# Mutating a minibinder against a Chitinophaga SCP2 domain

The target is an SCP2 domain-containing protein from Chitinophaga.

Target sequence: MELTEIFDQMRVQVEDMDPIQAKMKLVMGEHIFLIDGTGEKNIISQDDVEANCVVKTDLNTFYKMKSGKLNPILALMEGKINIDGSMGLAFKMKSLLA

Starting binder sequence: DEEREEIAELLSELLDKVSPEALDEAFEKAKKRKGKIKFAQRIIKKAVKKAKSPKALKKLMKKLIKEAGDDKSRLAIIAIAFIFLLKNN

Computed backbone of the complex, before any changes:
């Protein structure tokens, strides 16, 4: 699955959710997905701005999680994911990494 | 490692039962108590010393969740403690 296809899949997923009332940034190597839920709906972009929750991983780990080959909680337990800021938001949004 | 995957699934289920606010509150309590590792050690220190394997640790986690019942604050503390403990193994 290409990164652009994953981005589009995640856009549909976050738009189906209630606004998260915050910004969450996913950093995958040099790539950034920003989820801006401060408005009336959740909007995903590639903007690199400050966020309430920053989840960092490498690209290979991200692909393994999105393909169902790696459980995101197991990835966190193995030190392959770093979370800065709101832990509650990170875990609320954990399905985005599956 | 089948046992670690089962623990991850239990943690995922536990995290689904707790609100983001309860998790943030538990995390802030850990910071005020001189860091995440000390918080994890304090919550489960006695029980972790008895748990010699992932299987025993899974059994302990289930016991702690059952004893917490519907107390969302205690469930959040259990989740965070186990995540940090296992992250360092």
């Amino acid at each position: 699955m290409e990164l652009t296809e994953i981005f589009d899949q995640m856009r549909v997923q976050v738009e189906d959710m209630d606004p998260i009332q915050a910004k969450m940034k996913l950093v995958m190597g040099e790539h950034i997905f920003l989820i801006d839920g401060t408005g009336e709906k959740n909007i995903i972009s590639q903007d690199d701005v400050e966020a309430n929750c920053v989840v960092k991983t490498d690209l290979n780990t991200f692909y393994k999680m999105k393909s169902g080959k790696l459980n995101p909680i197991l990835a966190l337990m193995e030190g392959k994911i770093n979370i800065d800021g709101s832990m509650g938001l990170a875990f609320k949004m954990k399905s985005l990494l599956a | 490692d089948e046992e670690r995957e089962e623990i991850a699934e239990l943690l995922s289920e536990l995290l689904d039962k707790v609100s983001p606010e309860a998790l943030d509150e538990a995390f802030e309590k850990a910071k005020k108590r001189k860091g995440k590792i000390k918080f994890a050690q304090r919550i489960i220190k006695k029980a972790v010393k008895k748990a010699k394997s992932p299987k025993a640790l899974k059994k302990l986690m289930k016991k702690l969740i059952k004893e917490a019942g519907d107390d969302k604050s205690r469930l959040a503390i259990i989740a965070i403690a186990f995540i940090f403990l296992l992250k360092n193994n």

All structures and binding effects described here come from computational prediction, not from measurement.

Mutant 1. Binder alanine 8 goes to phenylalanine, leucine 15 to phenylalanine and leucine 86 to tyrosine. Ala8 packs against target Ile73 and Leu74, Leu15 against Ile73 and Phe91, and Leu86 against Met77. The mutant badly underperforms the starting design, our first baseline, in silico. No reliable bound arrangement emerges, perhaps because the added rings overcrowd the hydrophobic contact.

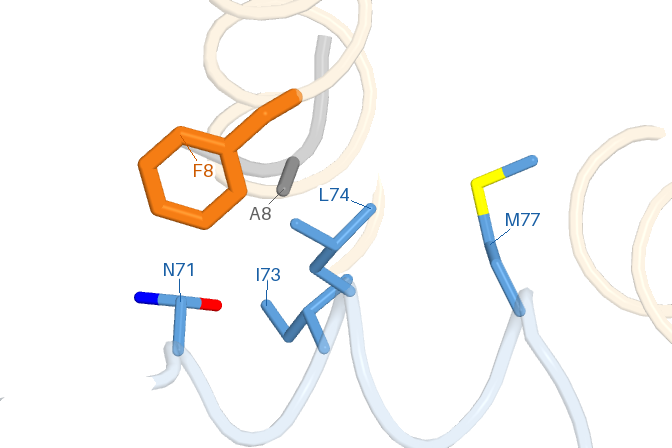
Binder alanine 8 to phenylalanine near target Asn71, Ile73, Leu74 and Met77, with the old side chain gray, the new one orange and target residues blue. The close-ups each come from a single predicted structure, whose polar contacts are dashed; the text follows the consensus of the predictions, so the two can differ.

Mutant 2. The binder mutations are isoleucine 83 to tryptophan, leucine 86 to glutamate and lysine 87 to arginine. Ile83 rests on target Phe91 and Leu86 on Met77, while Lys87 grazes Leu76, Met77 and Ile81. The modelled interface deteriorates sharply, and the baseline stands. The binder's placement becomes uncertain. Tryptophan's bulk or a charge beside the target's methionine could be responsible.

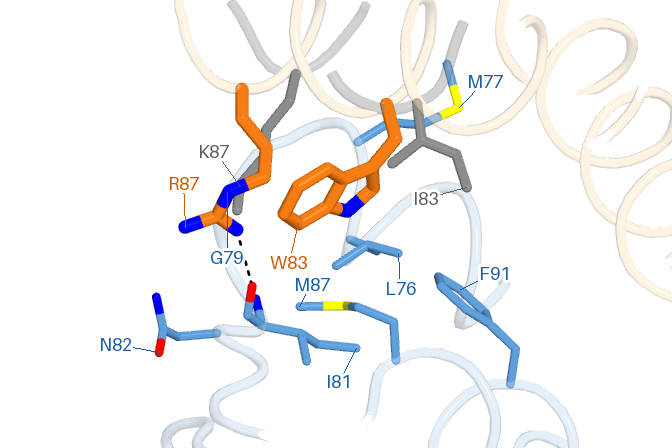
Binder lysine 87 to arginine and isoleucine 83 to tryptophan, with target Leu76, Met77, Ile81 and Phe91.

Mutant 3. Binder proline 20, which lies against target Gly88 and Lys92 from the second helix, changes to valine. Predicted binding is essentially unchanged, so proline stays. Valine keeps those partners and adds target Leu89, suggesting that either compact, nonpolar residue suits this spot.

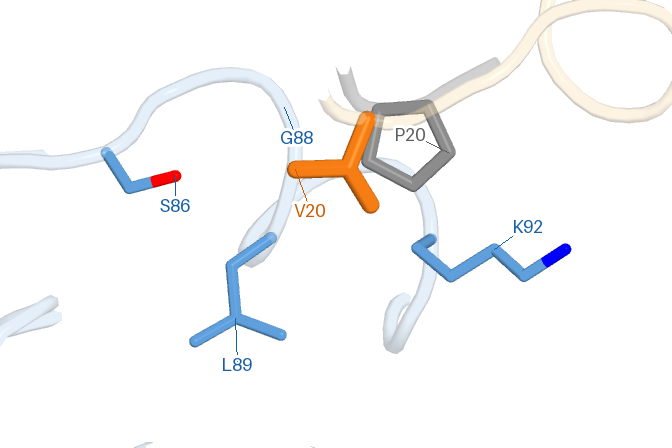
Binder proline 20 to valine, with target Ser86, Gly88, Leu89 and Lys92.

Mutant 4. Binder serine 12 goes to aspartate, leucine 86 to methionine and lysine 87 to glutamine. Ser12 hydrogen-bonds to target Lys94, Leu86 packs against Met77, and Lys87 only brushes Leu76, Met77 and Ile81. The modelled interface improves, and this becomes the baseline. Asp12 forms a salt bridge with target Lys94 and touches Ile73. Met86 and Gln87 lie against target Met77, and Gln87 hydrogen-bonds to the Leu76 backbone. Better polar pairing plausibly helps, though no single mutation can be credited.

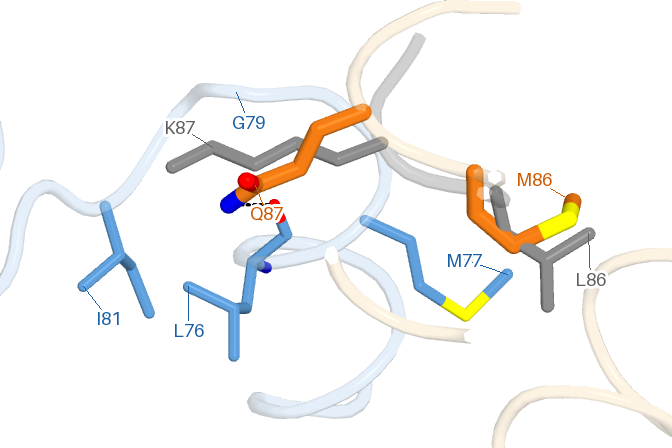
Binder lysine 87 to glutamine and leucine 86 to methionine, with target Leu76, Met77, Gly79 and Ile81.

Mutant 5. The binder takes leucine 11 to phenylalanine, leucine 23 to phenylalanine and phenylalanine 27 to leucine. Leu11 contacts target Ile73 and Met77, Leu23 contacts Gly88 and Phe91, and Phe27 contacts Met87. The combination is predicted to impair binding severely and is dropped. Phe11 trades target Met77 for Phe91, Phe23 keeps the same partners, and Leu27 scarcely reaches Met87. Binder Asp12 also leaves target Ile73, while Leu15 gains Lys94. The new rings may shift how the helices sit.

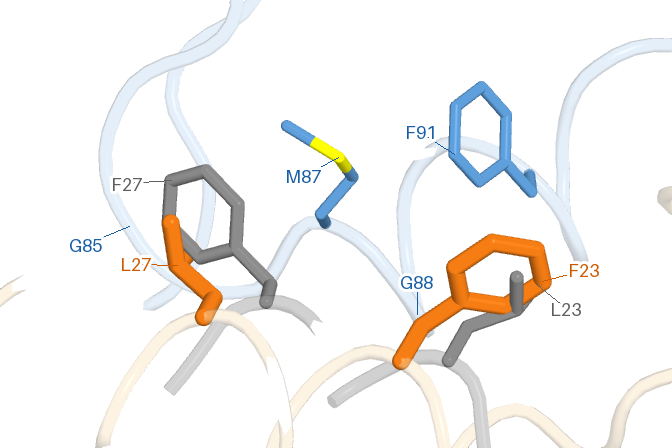
Binder leucine 23 to phenylalanine and phenylalanine 27 to leucine, with target Gly85, Met87, Gly88 and Phe91.

Mutant 6. Binder aspartate 16 changes to proline, isoleucine 83 to valine and methionine 86 to glutamine. Asp16 forms a salt bridge with target Lys94, Ile83 packs against Leu76 and Phe91, and Met86 against Met77. In silico this falls far below the baseline, which is kept. The complex cannot be modelled with confidence. Proline removes the charge and may disrupt the first helix, while the other mutations reduce hydrophobic surface.

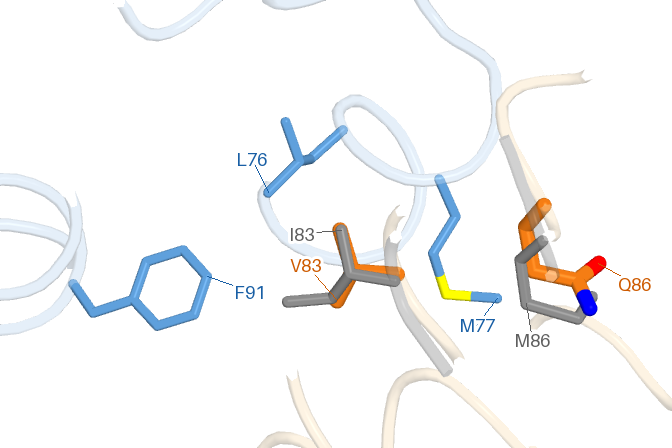
Binder isoleucine 83 to valine and methionine 86 to glutamine, with target Leu76, Met77 and Phe91.

Mutant 7. Binder leucine 23 goes to phenylalanine, isoleucine 83 to methionine and glutamine 87 to tyrosine. Leu23 meets target Gly88 and Phe91, Ile83 meets Leu76 and Phe91, and Gln87 bonds to the Leu76 backbone while touching Met77. The modelled interface deteriorates greatly, leaving the baseline in place. Phe23 gains target Met87, but Met83 loses Leu76, Tyr87 makes only glancing contact, and Leu11 loses Met77. A looser hold on the target's Leu76–Met77 patch is a likely cause.

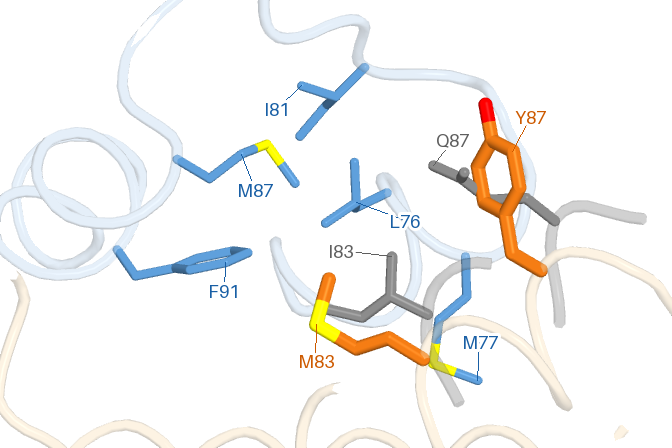
Binder glutamine 87 to tyrosine and isoleucine 83 to methionine, with target Leu76, Met77, Ile81, Met87 and Phe91.

Mutant 8. The sole binder mutation is alanine 8 to arginine, at a site now touching target Ile73, Leu74 and Met77. The mutant performs about as well as the baseline in silico and is not adopted. Arginine retains those contacts and reaches target Asn71, but binder Asp12 loses Ile73 and its salt bridge with Lys94. The gain and losses may cancel.

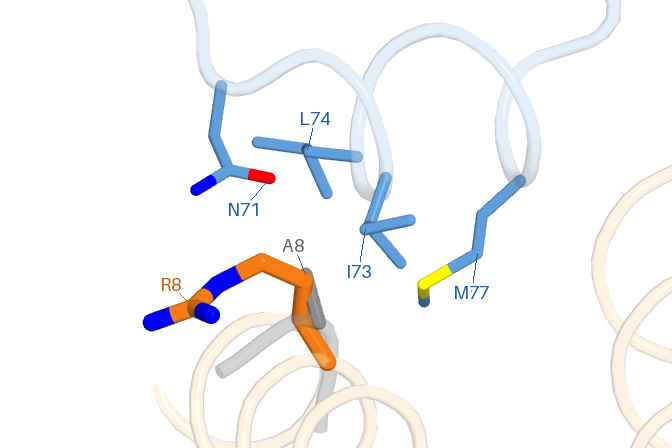
Binder alanine 8 to arginine, with target Asn71, Ile73, Leu74 and Met77.

Mutant 9. Binder isoleucine 7 changes to tryptophan and alanine 8 to tyrosine. Ile7 leans on target Met77, and Ala8 on Ile73, Leu74 and Met77. A large loss of binding is predicted, and the baseline holds. No dependable complex is found. Since position 8 accepts flexible arginine, the trouble may be the rigid bulk of the rings rather than size alone.

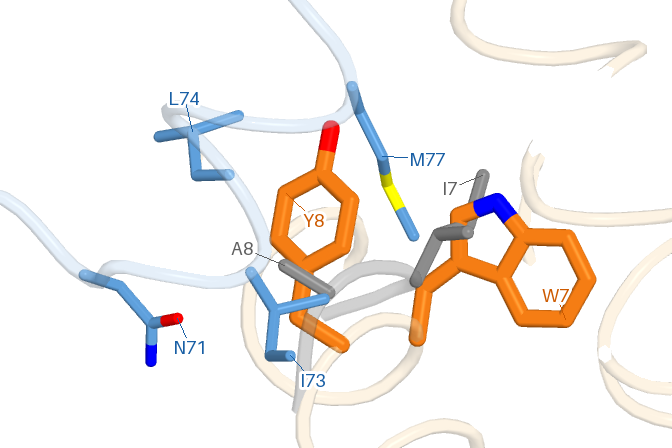
Binder alanine 8 to tyrosine and isoleucine 7 to tryptophan, with target Asn71, Ile73, Leu74 and Met77.

Mutant 10. The binder receives aspartate 12 to asparagine, leucine 15 to alanine and aspartate 24 to arginine. Asp12 pairs with target Lys94 and touches Ile73, and Leu15 packs against Phe91. Asp24 hydrogen-bonds to target Ser86 and the backbone of Met87 and Gly88. This mutant underperforms heavily in silico and is discarded. Its binding mode is unresolved. Arginine is poorly suited to replace a hydrogen-bond acceptor, and the other mutations remove a charge and nonpolar bulk, so all may contribute.

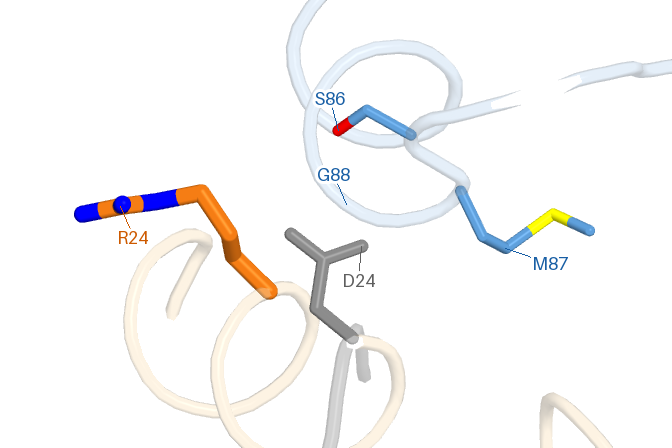
Binder aspartate 24 to arginine, with target Ser86, Met87 and Gly88.

Mutant 11. Binder alanine 22 goes to glutamate, alanine 56 to glutamate and glutamine 87 to lysine. Neither alanine steadily contacts the target, whereas Gln87 bonds to the target's Leu76 backbone and touches Met77. The set is predicted to impair binding and is not kept. Lys87 packs against target Leu76 and Met77 without the hydrogen bond. That loss is the simplest explanation, although the glutamates, also out of contact, could act indirectly.

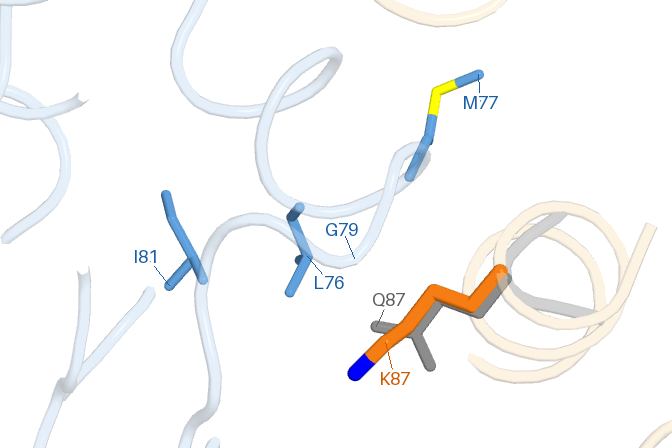
Binder glutamine 87 to lysine, with target Leu76, Met77, Gly79 and Ile81.

Mutant 12. The binder mutations are arginine 4 to lysine, proline 20 to valine and methionine 86 to glutamate. Arg4 skims target Leu74, Met77 and Glu78, Pro20 contacts Gly88 and Lys92, and Met86 contacts Met77. The modelled interface deteriorates, so the baseline remains. Lys4 brushes only target Leu74, and Val20 keeps proline's partners. Glu86 disengages and Gln87 loses target Met77, though binder Phe84 gains Met87. Uncovering the target's Met77 probably matters most, since Val20 alone was neutral.

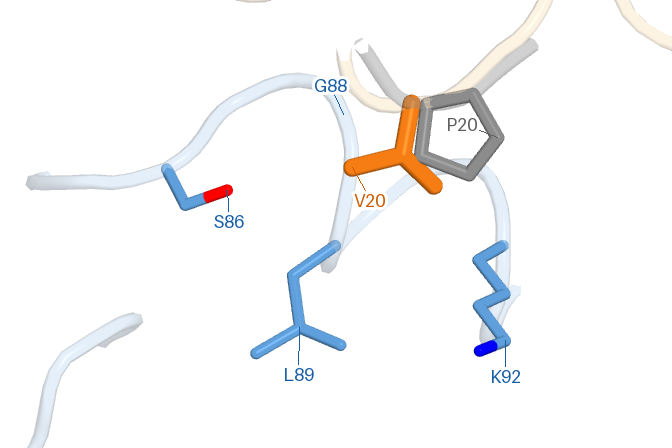
Binder proline 20 to valine, with target Ser86, Gly88, Leu89 and Lys92.

Mutant 13. Binder leucine 23, which packs against target Gly88 and Phe91, changes to valine. This outperforms the baseline in silico and replaces it. Val23 keeps those contacts and adds target Met87. Phenylalanine also reached Met87 in mutant 7, so that contact alone may not be the reason. Glycine has no side chain, and the shorter valine may let the binder's helix settle closer over it.

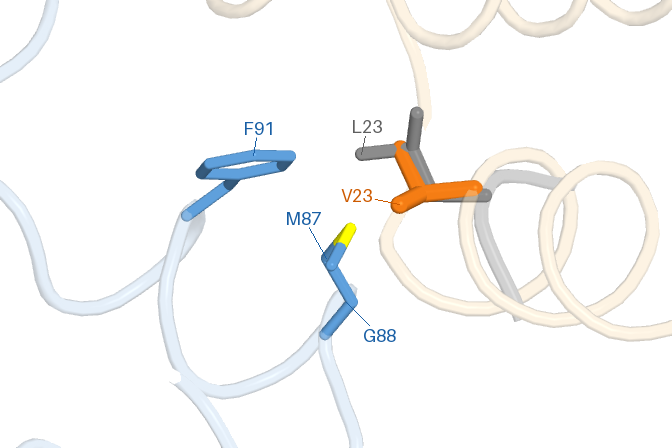
Binder leucine 23 to valine, with target Met87, Gly88 and Phe91.

Mutant 14. Binder alanine 8 goes to glutamate, glutamate 9 to alanine and aspartate 16 to histidine. Ala8 touches target Ile73, Leu74 and Met77, Glu9 grazes Asn71, and Asp16 pairs with Lys94. Predicted binding suffers greatly, and the mutations are dropped. Glu8 hydrogen-bonds to target Asn71 but loses Met77, Ala9 makes no lasting contact, and His16 hardly reaches Lys94. Binder Asp12 also leaves target Ile73. The new bond apparently cannot offset the lost salt bridge and packing.

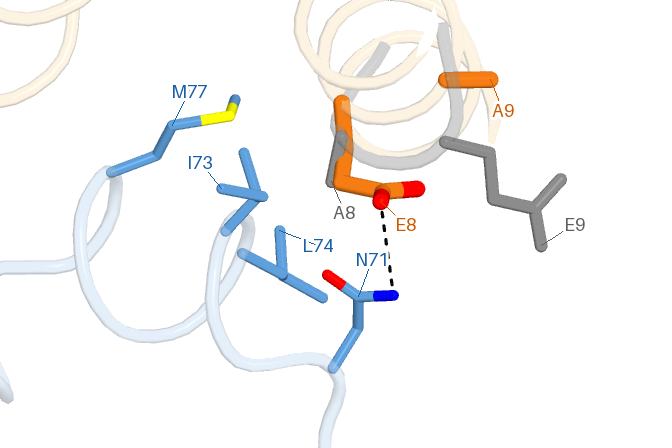
Binder alanine 8 to glutamate and glutamate 9 to alanine, with target Asn71, Ile73, Leu74 and Met77.

Mutant 15. Binder aspartate 16 changes to glutamine and aspartate 24 to leucine. Asp16 pairs with target Lys94, and Asp24 bonds to Ser86 and the Met87 and Gly88 backbone. The modelled interface deteriorates severely, and the baseline is retained. Gln16 only brushes target Lys94, while Leu24 packs against Met87, Gly88 and Phe91 without hydrogen bonds. Contacts shift elsewhere too: binder Arg4 bonds to the target's Met77 backbone, but Leu11, Pro20 and Val23 each lose a partner. The aspartates probably help hold the binder in register.

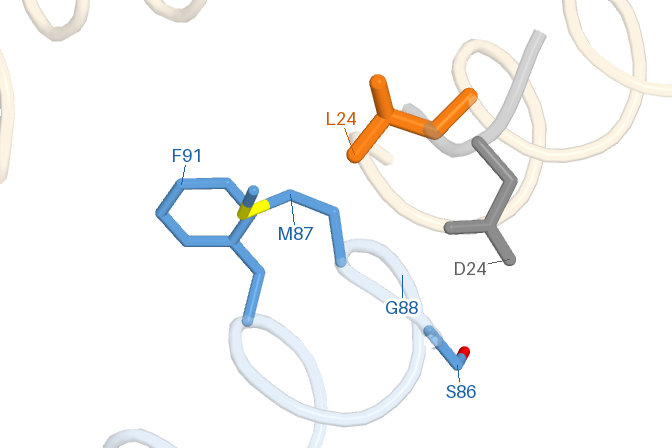
Binder aspartate 24 to leucine, with target Ser86, Met87, Gly88 and Phe91.

Mutant 16. The binder takes isoleucine 7 to valine and glutamine 87 to leucine. Both original residues touch target Met77, and Gln87 also bonds to the Leu76 backbone. The pair is predicted to impair binding greatly and is rejected. Val7 still reaches target Met77, but Leu87 merely packs against Leu76. Binder Ala8 and Leu11 lose target Met77 and Ile83 loses Leu76, which seems to outweigh a new hydrogen bond from Asp12 to target Asn71.

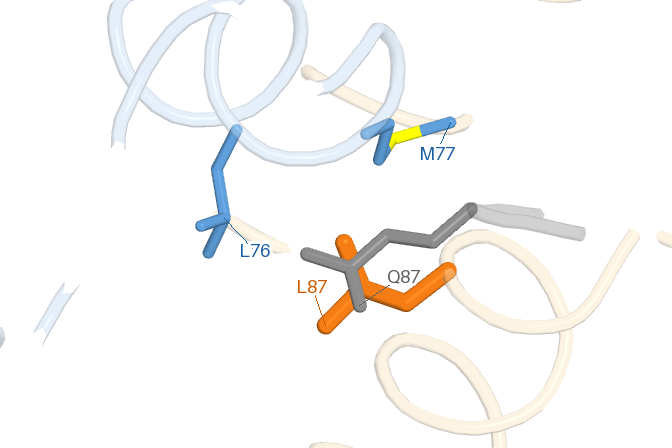
Binder glutamine 87 to leucine, with target Leu76 and Met77.

Mutant 17. Binder proline 20 goes to valine and phenylalanine 27 to valine. Pro20 lies against target Gly88 and Lys92, and Phe27 against Met87. The pair is predicted to improve binding and joins the baseline. Val20 adds target Leu89, and Val27 maintains contact with Met87. Val20 alone was neutral in the starting design, so the gain may come from Val27 or from the valines fitting together with Val23. Val27 is not tested alone.

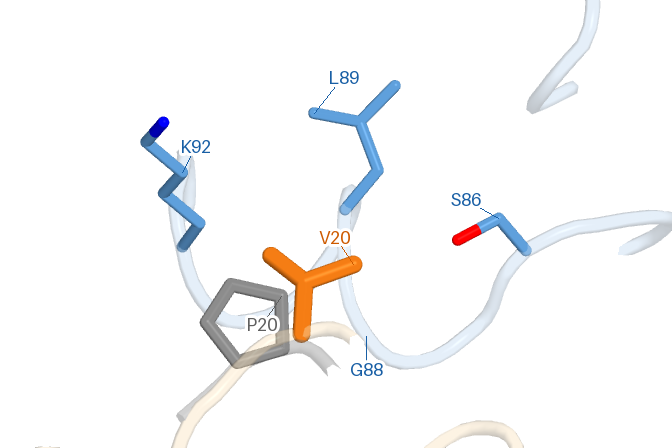
Binder proline 20 to valine, with target Ser86, Gly88, Leu89 and Lys92.

Mutant 18. Binder glutamine 41 changes to valine in the third helix, and lysine 46 to alanine in a loop. Neither residue has a steady target contact. The mutant underperforms in silico, and the baseline stands. The new residues also stay clear of the target, while binder Ala8 loses target Met77. The contacts do not explain how these distant mutations act.

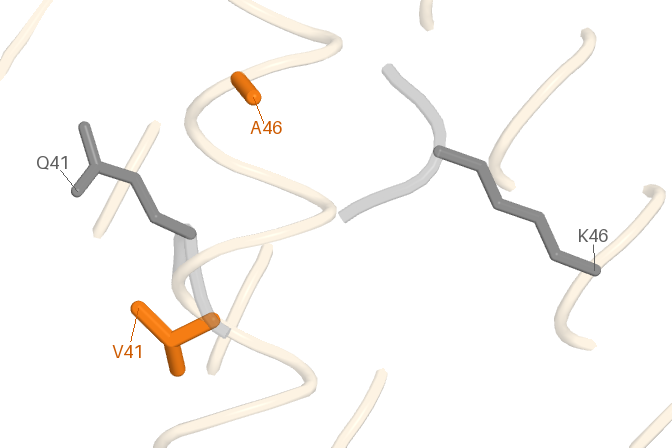
Binder glutamine 41 to valine and lysine 46 to alanine, with no target residue near enough to draw.

The best design overall is mutant 17, which carries Asp12, Val20, Val23, Val27, Met86 and Gln87. It far outperforms the starting design in silico, and its interface is predicted with confidence.

Final binder sequence: DEEREEIAELLDELLDKVSVEAVDEAVEKAKKRKGKIKFAQRIIKKAVKKAKSPKALKKLMKKLIKEAGDDKSRLAIIAIAFIFLMQNN

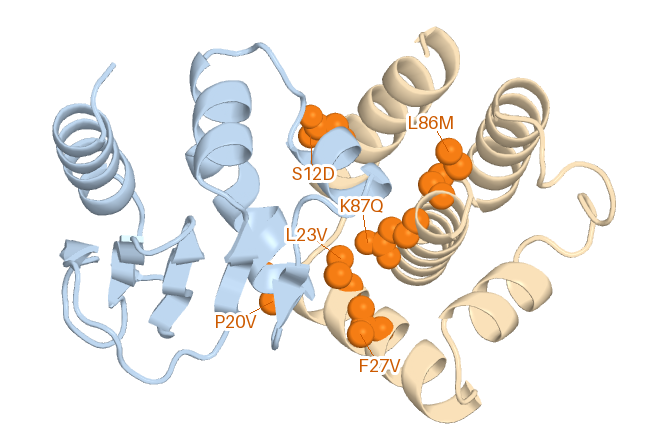
The final complex, with the target pale blue, the binder pale orange and side chains that differ from the start as orange spheres.

For this target, the predictions favor aliphatic side chains over the hydrophobic surface formed by Ile73, Leu74, Leu76, Met77 and Phe91. Binder Ile7, Ala8, Leu11, Leu15, Ile83 and Met86 cover it, and position 8 also tolerates arginine. Along target Met87, Gly88 and Leu89, the models favor compact valines at binder positions 20, 23 and 27, with the clearest evidence at 23.

The favored polar partners are binder Asp12 and Asp16 for target Lys94, Asp24 for Ser86 and the Met87 and Gly88 backbone, and Gln87 for the Leu76 backbone. The predictions argue against new aromatic rings at the interface, glutamate or glutamine at binder position 86, and replacing Asp16, Asp24 or Gln87. These cautions come from combined mutations, so each position's share remains uncertain.